Nanobody variants against a DUF7793 protein

The target, a DUF7793 domain-containing protein from Flavobacteriaceae: MEGEYVNMWIEDGILFVEYGDNLGLNQDIASEVIKNRLVFQQNKEYPVFCDTSGVNDTNLQALEKFATEGVLLVSAIAFYTKKPLDYYLTEYFIKTYKIKISAKIFKHKFEALQFLKPYIQ

The starting nanobody: QLQLVETGGGLVKPGGSLRLSCVVSGFTVNDYLMAWVRQAPGKELEWVSSIDGLYGSTYYEDSVKGRFTISTDNAKNTLYLQMSSLKPEDTAVYYCARINYFNFARNYWGQGTQVTVSS

In silico complex, binder last:
């Protein structure tokens, strides 16, 4: 599925979400992305591989939306980014919003996919 | 368009206090995760403190906990770092940063302000 903000596809039981280049995430864009993902999943839960390297900006309202509505039908999520400066942000996100699903940031795609593998149905 | 301008650095004796300010423009300070990050001579960047203006959550690195206080003033669109009981180890350039949670390579940084703690 190609969308205005993201491309989504399922491969080997993993849902891949690739954000567009130069994307600024706000609450409205976050809501649209989440809505389109839920429709695409057809009521089936998936582990999600999320490539956010194209995201140039995000605010707290978008982050809150992803932390609440954004975890629906997600069994685990791996964020792929090449050089995160500070991994503590994943723990901050989970603690602040009390995220119940497994979530982790990876700089190598292989490690992200290995993390998601136990959640494939 | 987006600007973060730090002020308030300087030379201070051990045990002294300083208040760093970061005036931001082009965005509202409480809409973003904001941070102070420092770099001591010959060292890598070190996370000092952050504040989530939406939930009011704060974080402090262990070495500064109890001595530093991060805050925002939304009316002045300004981020603060109140530093007390300063030690020579606190000597660094202090940067104000707007944090991109999903792509840490795309943070926005101020120019930095020098803090020197010396006898």
């Amino acid at each position: 599925m190609e969308g205005e903000y993201v491309n989504m596809w399922i491969e080997d039981g993993i849902l891949f979400v690739e954000y567009g280049d130069n994307l600024g995430l706000n609450q409205d864009i976050a809501s649209e992305v989440i809505k389109n993902r839920l429709v695409f999943q057809q009521n089936k839960e998936y582990p999600v591989f999320c490539d956010t390297s194209g995201v140039n900006d995000t605010n707290l309202q978008a982050l809150e939306k992803f932390a609440t509505e954004g975890v629906l039908l997600v069994s685990a999520i791996a964020f792929y980014t090449k050089k995160p400066l500070d991994y503590y942000l994943t723990e901050y996100f989970i603690k602040t919003y009390k995220i119940k699903i497994s979530a982790k940031i990876f700089k190598h795609k292989f490690e992200a996919l290995q993390f998601l593998k136990p959640y494939i149905q | 368009q987006l600007q973060l301008v730090e002020t308030g650095g300087g030379l201070v004796k051990p045990g002294g206090s300083l208040r760093l300010s970061c005036v931001v423009s082009g965005f509202t300070v409480n809409d973003y995760l904001m941070a102070w990050v420092r770099q001591a001579p010959g060292k890598e960047l070190e996370w000092v403190s952050s504040i989530d203006g939406l939930y009011g959550s704060t974080y402090y690195e262990d070495s500064v906990k109890g001595r530093f206080t991060i805050s925002t003033d939304n009316a002045k669109n300004t981020l603060y770092l109140q530093m007390s009981s300063l030690k020579p180890e606190d000597t660094a350039v202090y940067y104000c940063a707007r944090i991109n949670y999903f792509n840490f390579a795309r943070n926005y940084w101020g120019q930095g302000t020098q803090v020197t703690v010396s006898s």

The site combines a target loop, T52 to N59, with helical residues including L60, L63, L85, D86, L89, Y92, F93 and Y97. All structures and outcomes here are computed, so experiments might disagree. Numbering runs sequentially along each chain. Every swap is made in the current lead, initially the starting nanobody.

1. Q: Y55 in CDR2 hydrogen-bonds to target E64 and rests against T96 and Y97; N103 in CDR3 bonds to the target's S53 backbone. Is Y55→R/N103→S a stronger binder than the current lead?
A: No, it is predicted to be weaker. No reliable pose emerges, and the two effects cannot be separated.

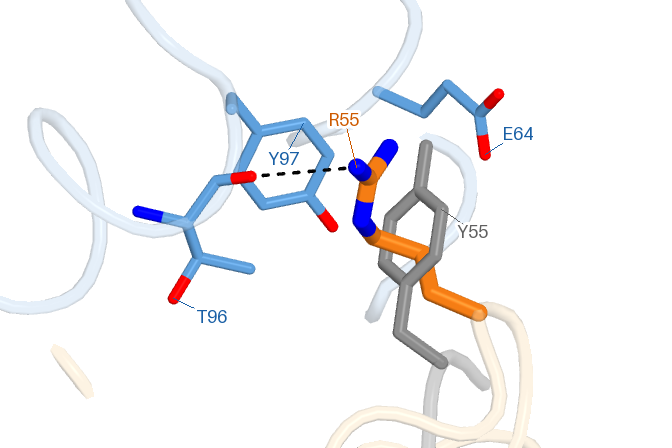
Y55→R, with the old side chain gray, the new one orange, and target E64, T96 and Y97 blue. These views use one predicted model apiece and draw its polar contacts as dashes; the text goes by what most predictions agree on, which may be fewer bonds.

2. Q: In CDR2, G53 grazes target L60, while the nanobody's T58 has no steady partner. Is G53→S/T58→I worse at binding?
A: No, it is predicted to be far better and becomes the current lead. Neither position gains contacts, leaving the cause unclear. Elsewhere, nanobody D52 and L54 reach target Y97 and nanobody F102 reaches target F93, while some contacts disappear, including Y55's bond to target E64.

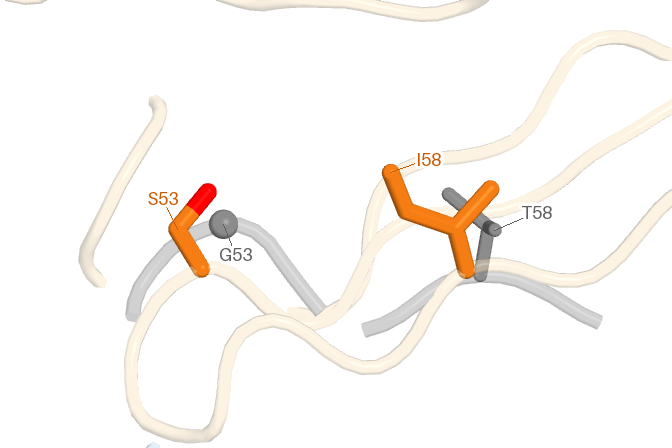
G53→S/T58→I, with no target residue close enough to draw.

3. Q: In CDR1, D31 hydrogen-bonds to target L60 and Q61, and Y32 lies against target T58 and N59. CDR3's F102 nestles among target T52, T58, L63, T90 and F93. Is D31→W/Y32→H/F102→V likely to reinforce the interaction?
A: No, modelled binding is severely undermined, with no dependable pose. Valine may underfill the phenylalanine's space, but any of these swaps could contribute.

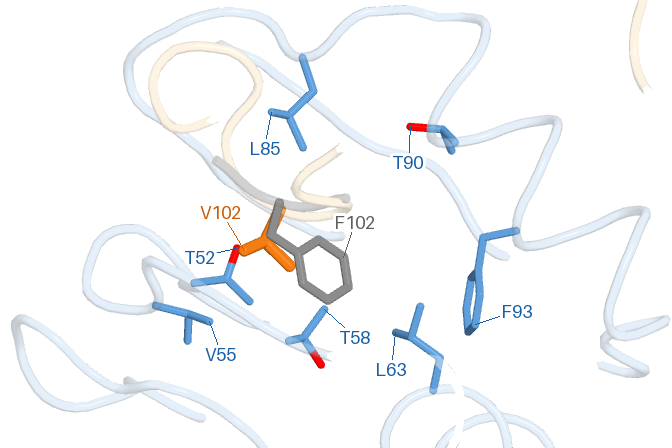
F102→V among target T52, T58, L63 and F93.

4. Q: Y32→N/F102→M replaces the rings touching target N59 and L63, respectively. Claim: it binds better. Agree or disagree?
A: Disagree; predicted binding is far worse. The pose is uncertain, but flat aromatic surfaces may matter at either position or both.

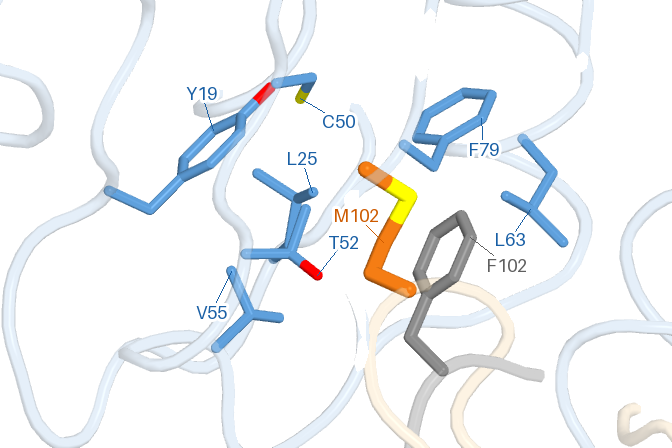
F102→M near target L25, V55, L63 and F79.

5. Q: Y55 touches target T96 and Y97, N103 skims target V55, N56, K83 and D86, and CDR3's R106 meets target N56. How would you characterise Y55→A/N103→S/R106→K?
A: Favourable: predicted binding improves, making this the current lead. A55 retains target Y97, K106 retains target N56, and S103 makes only glancing contact. Less bulk at nanobody position 55 may help, though this trial cannot isolate that.

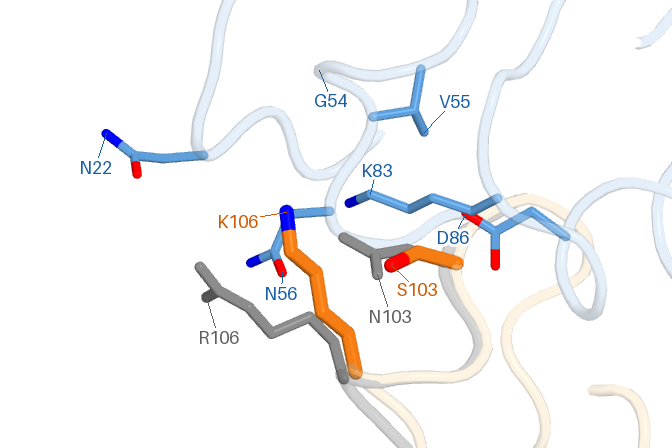
N103→S/R106→K near target V55, N56 and D86.

6. Q: A55 touches target Y97. Does A55→Y make a stronger binder?
A: No, a far weaker one is predicted. Tyrosine touches both target E64 and Y97, so lost contacts do not explain it. Its bulk may fit poorly between these helical residues.

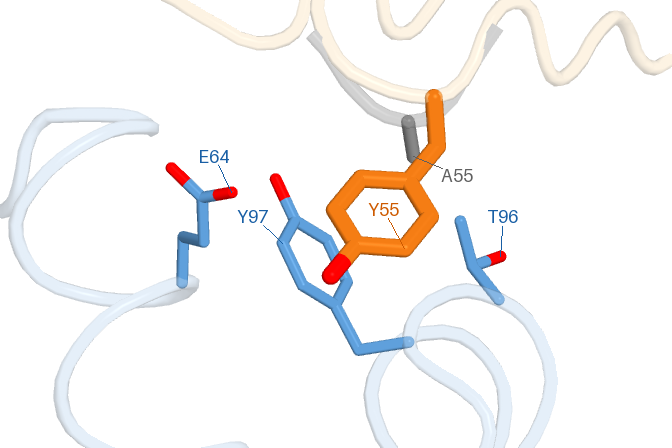
A55→Y beside target E64, T96 and Y97.

7. Q: CDR2's D52 touches target L60 and hydrogen-bonds to Y97, which nanobody A55 also touches. CDR3's F104 covers target L85 and L89, its backbone bonding to D86. Is D52→F/A55→Y/F104→M worse at binding?
A: Yes, far worse in the prediction, without a trustworthy pose. The tyrosine is costly alone, so the other effects remain unknown.

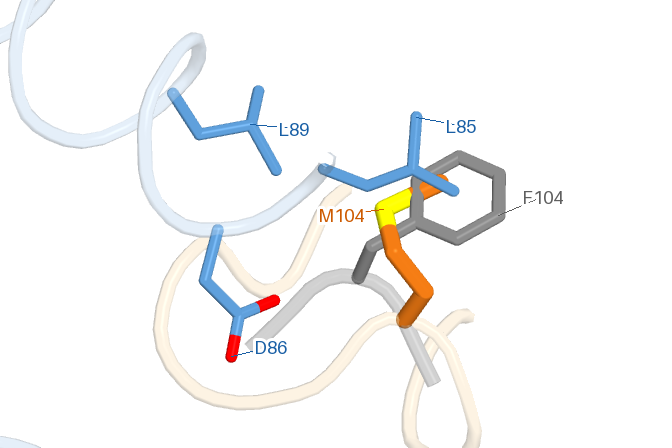
F104→M laid onto the earlier design's pose, beside target L85, D86 and L89.

8. Q: CDR2's S50 brushes target Y92, and D52 bonds to target Y97. CDR3's Y101 sits among target L60, L63, Y92, F93 and Y97. Is S50→R/D52→Y/Y101→F likely to reinforce the interaction?
A: No, computed binding falls sharply, and placement is uncertain. Crowding in CDR2 or losing Y101's hydroxyl could be responsible.

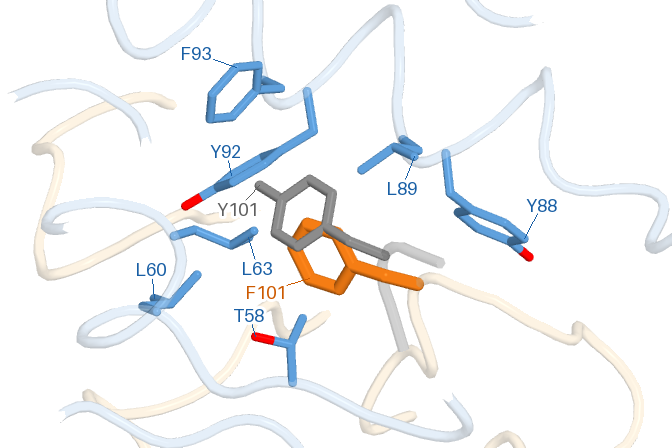
Y101→F among target L60, L63, Y92 and F93.

9. Q: S103 only grazes target V55 and D86. Claim: S103→H binds better. Agree or disagree?
A: Agree; predicted binding improves, and this becomes the current lead. Histidine lies against target S53 and V55, hydrogen-bonding to their backbones, to T52's backbone and to D86. Its polar ring probably spans a gap that serine cannot.

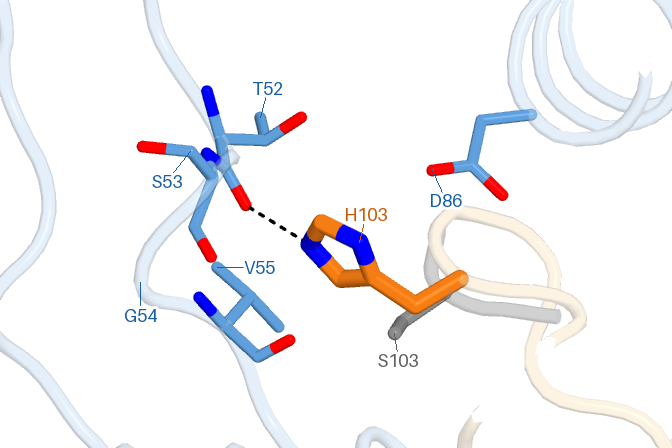
S103→H beside target T52, S53, V55 and D86.

10. Q: H103 links the target's loop and D86, while K106 leans on target N56. How would you characterise H103→S/K106→S?
A: Neutral: predicted binding is about the same, and the current lead stays. S103 loses histidine's bonds, but S106 gains one to the target's N56 backbone, which may compensate.

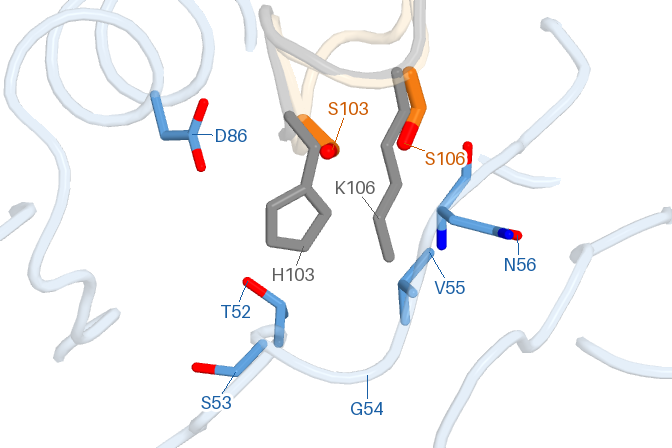
H103→S/K106→S near target S53, V55, N56 and D86.

11. Q: A55 touches target Y97, CDR3's R98 forms a salt bridge with target D57, and H103 bonds to the target loop. Is A55→L/R98→K/H103→L a stronger binder?
A: No, it is modelled as far weaker, with no settled pose. Added bulk, a shorter positive side chain and the loss of histidine's hydrogen-bonding groups are all plausible causes.

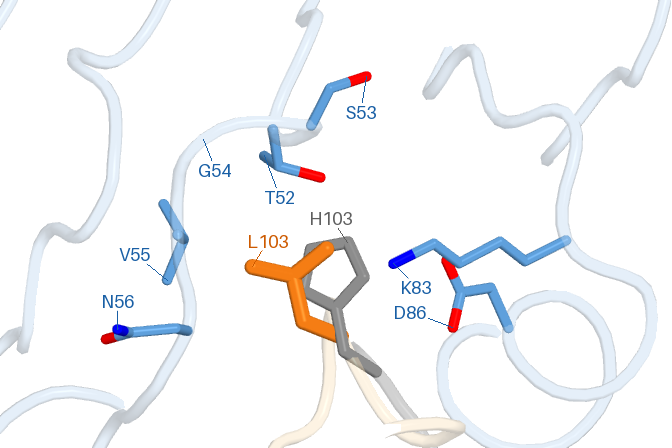
H103→L near target T52, S53, V55 and D86.

12. Q: In CDR2, S53 grazes target L60 and S57 hydrogen-bonds to target Y92; F102 occupies the pocket by target L63. Is S53→I/S57→Y/F102→Y worse at binding?
A: Yes, it is expected to be far worse. No clear pose results, but every swap adds bulk, so crowding is possible.

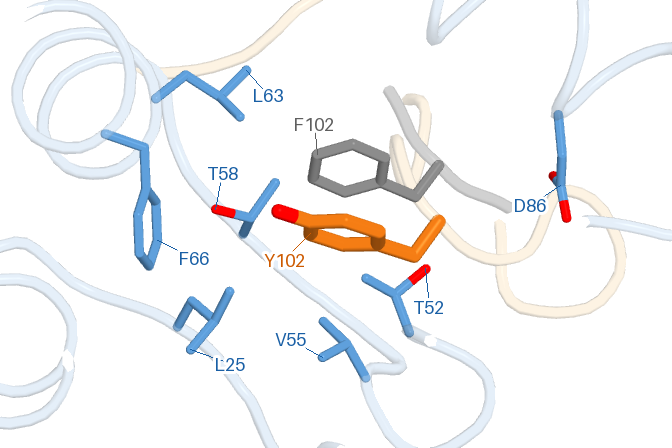
F102→Y among target L25, T52, V55 and L63.

13. Q: Y32 lies against target T58 and N59. Is Y32→R likely to reinforce the interaction?
A: No, predicted binding is badly undermined. The new contacts are unresolved, but this stretch of loop seems to suit an aromatic face better than a flexible, charged chain.

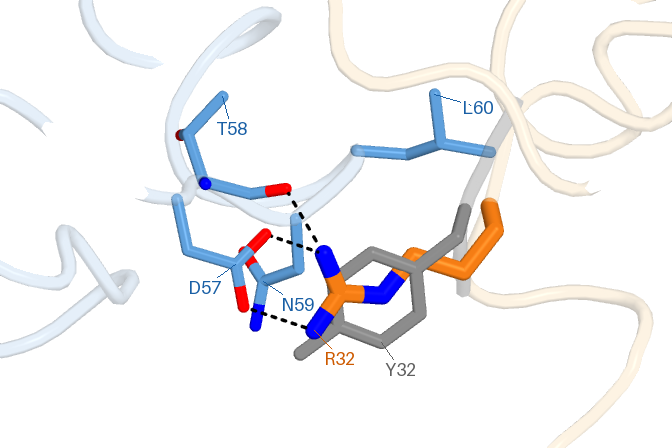
Y32→R beside target D57, T58, N59 and L60.

14. Q: F102 contacts target T52, T58, L63, T90 and F93. Claim: F102→Y alone binds better. Agree or disagree?
A: Disagree; computed binding is far worse, with no reliable placement. Only a hydroxyl is added, suggesting a snug pocket that cannot accommodate or satisfy this polar group.

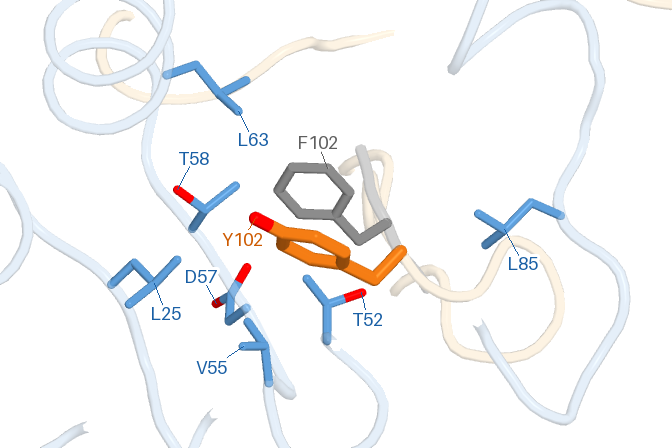
F102→Y among target T52, V55, T58 and L63.

15. Q: Y32 meets target T58 and N59, D52 bonds to target Y97, and F104 covers target L85 and L89. How would you characterise Y32→V/D52→I/F104→L?
A: Unfavourable: predicted binding suffers greatly, and the pose is unresolved. Lost aromatic surface or the missing carboxylate could explain it.

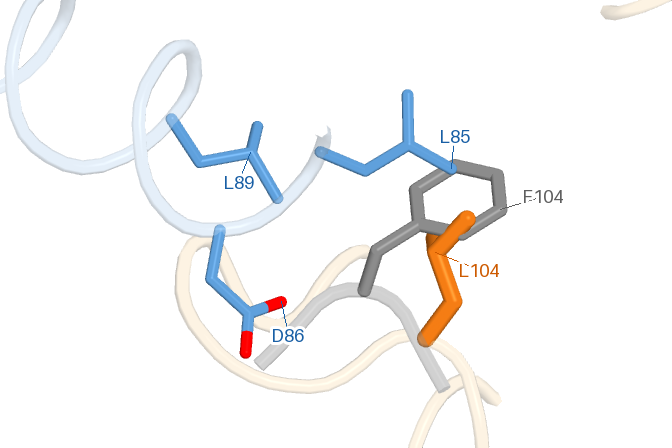
F104→L laid onto the earlier design's pose, near target L85, D86 and L89.

16. Q: CDR1's N30 brushes target L60, H103 bonds to the target's loop and D86, and CDR3's A105 has no lasting contact. Is N30→S/H103→S/A105→R a stronger binder?
A: No, it is predicted to be weaker. S30 and R105 gain no contacts, S103 merely rests against target N56, and Y101 loses its backbone bond to target T90. The missing hydrogen bonds probably contribute.

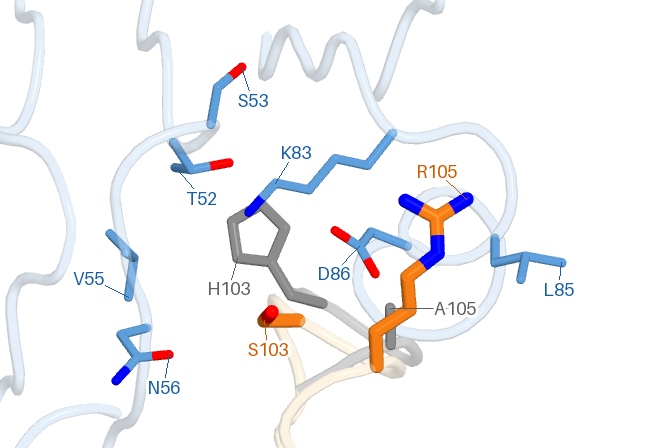
H103→S/A105→R near target S53, N56, L85 and D86.

17. Q: Nanobody D52, S53 and L54 all border target L60; D52 also bonds to target Y97, and L54 touches target Q61 and E64. Is D52→G/S53→N/L54→V worse at binding?
A: Yes, far worse in the model, which finds no convincing pose. Shortening two contacting side chains may loosen CDR2's fit.

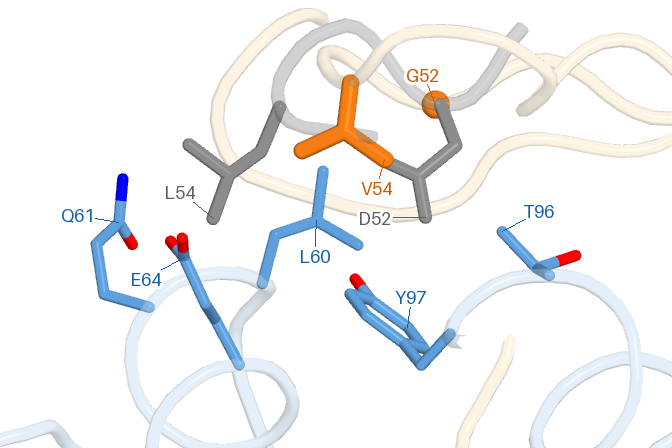
D52→G/L54→V near target L60, Q61, E64 and Y97.

18. Q: S50 skims target Y92, Y101 sits among the target's helices, and H103 bonds to its loop. Is S50→M/Y101→W/H103→M likely to reinforce the interaction?
A: No, predicted binding drops steeply. M50 reaches target Y88, W101 meets target L63, L89, T90 and F93, and M103 touches target T52 without histidine's bonds. Nanobody S57 loses its bond to target Y92, and F102 loses target T90 and F93. Lost polar contacts and displacement by the larger ring may both contribute.

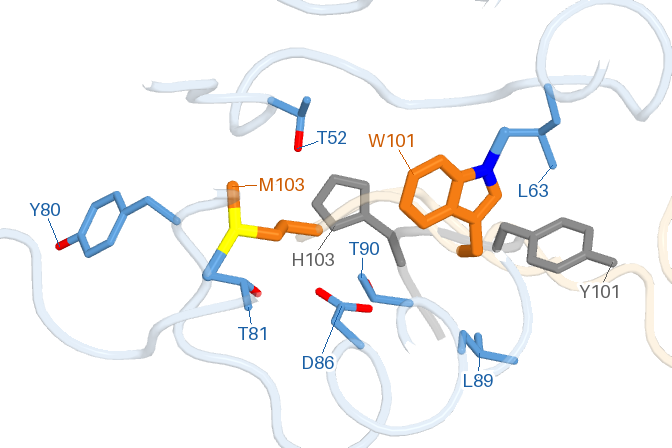
Y101→W/H103→M near target T52, L63, L89 and T90.

The best design overall comes from trial 9. It carries G53→S/Y55→A/T58→I/N103→H/R106→K relative to the start and is predicted to bind far better, with a confidently modelled interface.

Its sequence: QLQLVETGGGLVKPGGSLRLSCVVSGFTVNDYLMAWVRQAPGKELEWVSSIDSLAGSIYYEDSVKGRFTISTDNAKNTLYLQMSSLKPEDTAVYYCARINYFHFAKNYWGQGTQVTVSS

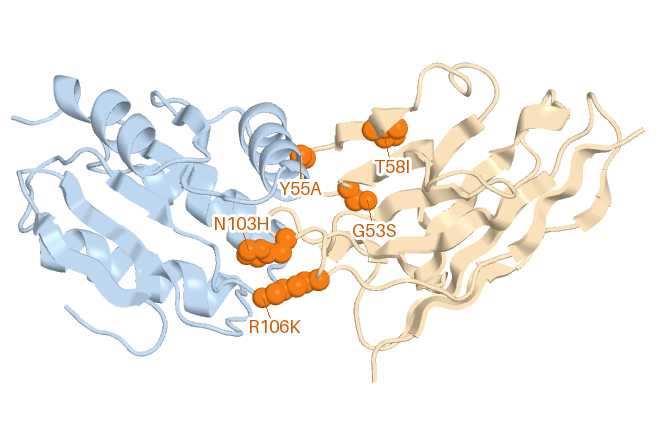
The final complex, target pale blue and nanobody pale orange, with side chains that differ from the start as orange spheres.

What does this target want from a binder? The predictions favour an aromatic CDR3 core, with Y101, F102 and F104 against the target's largely hydrophobic helical surface. Polar contacts surround it: nanobody H103 bridges the target's loop backbone and D86, R98 pairs with target D57, and N100 bonds to the target's N56 backbone.

In CDR1 and CDR2, the favoured design keeps aromatic Y32, small A55, hydrophobic L33 and L54, and hydrogen bonds from D31, D52 and S57. Nanobody S53 and I58 improve predicted binding as a pair despite scarcely touching the target.

Single swaps give the clearest guidance on what to avoid in the nanobody: arginine at 32, tyrosine at 55 or 102, and serine in place of histidine at 103. Replacing nanobody D52, Y101 or F104 is also disfavoured, but that evidence comes only from combined swaps.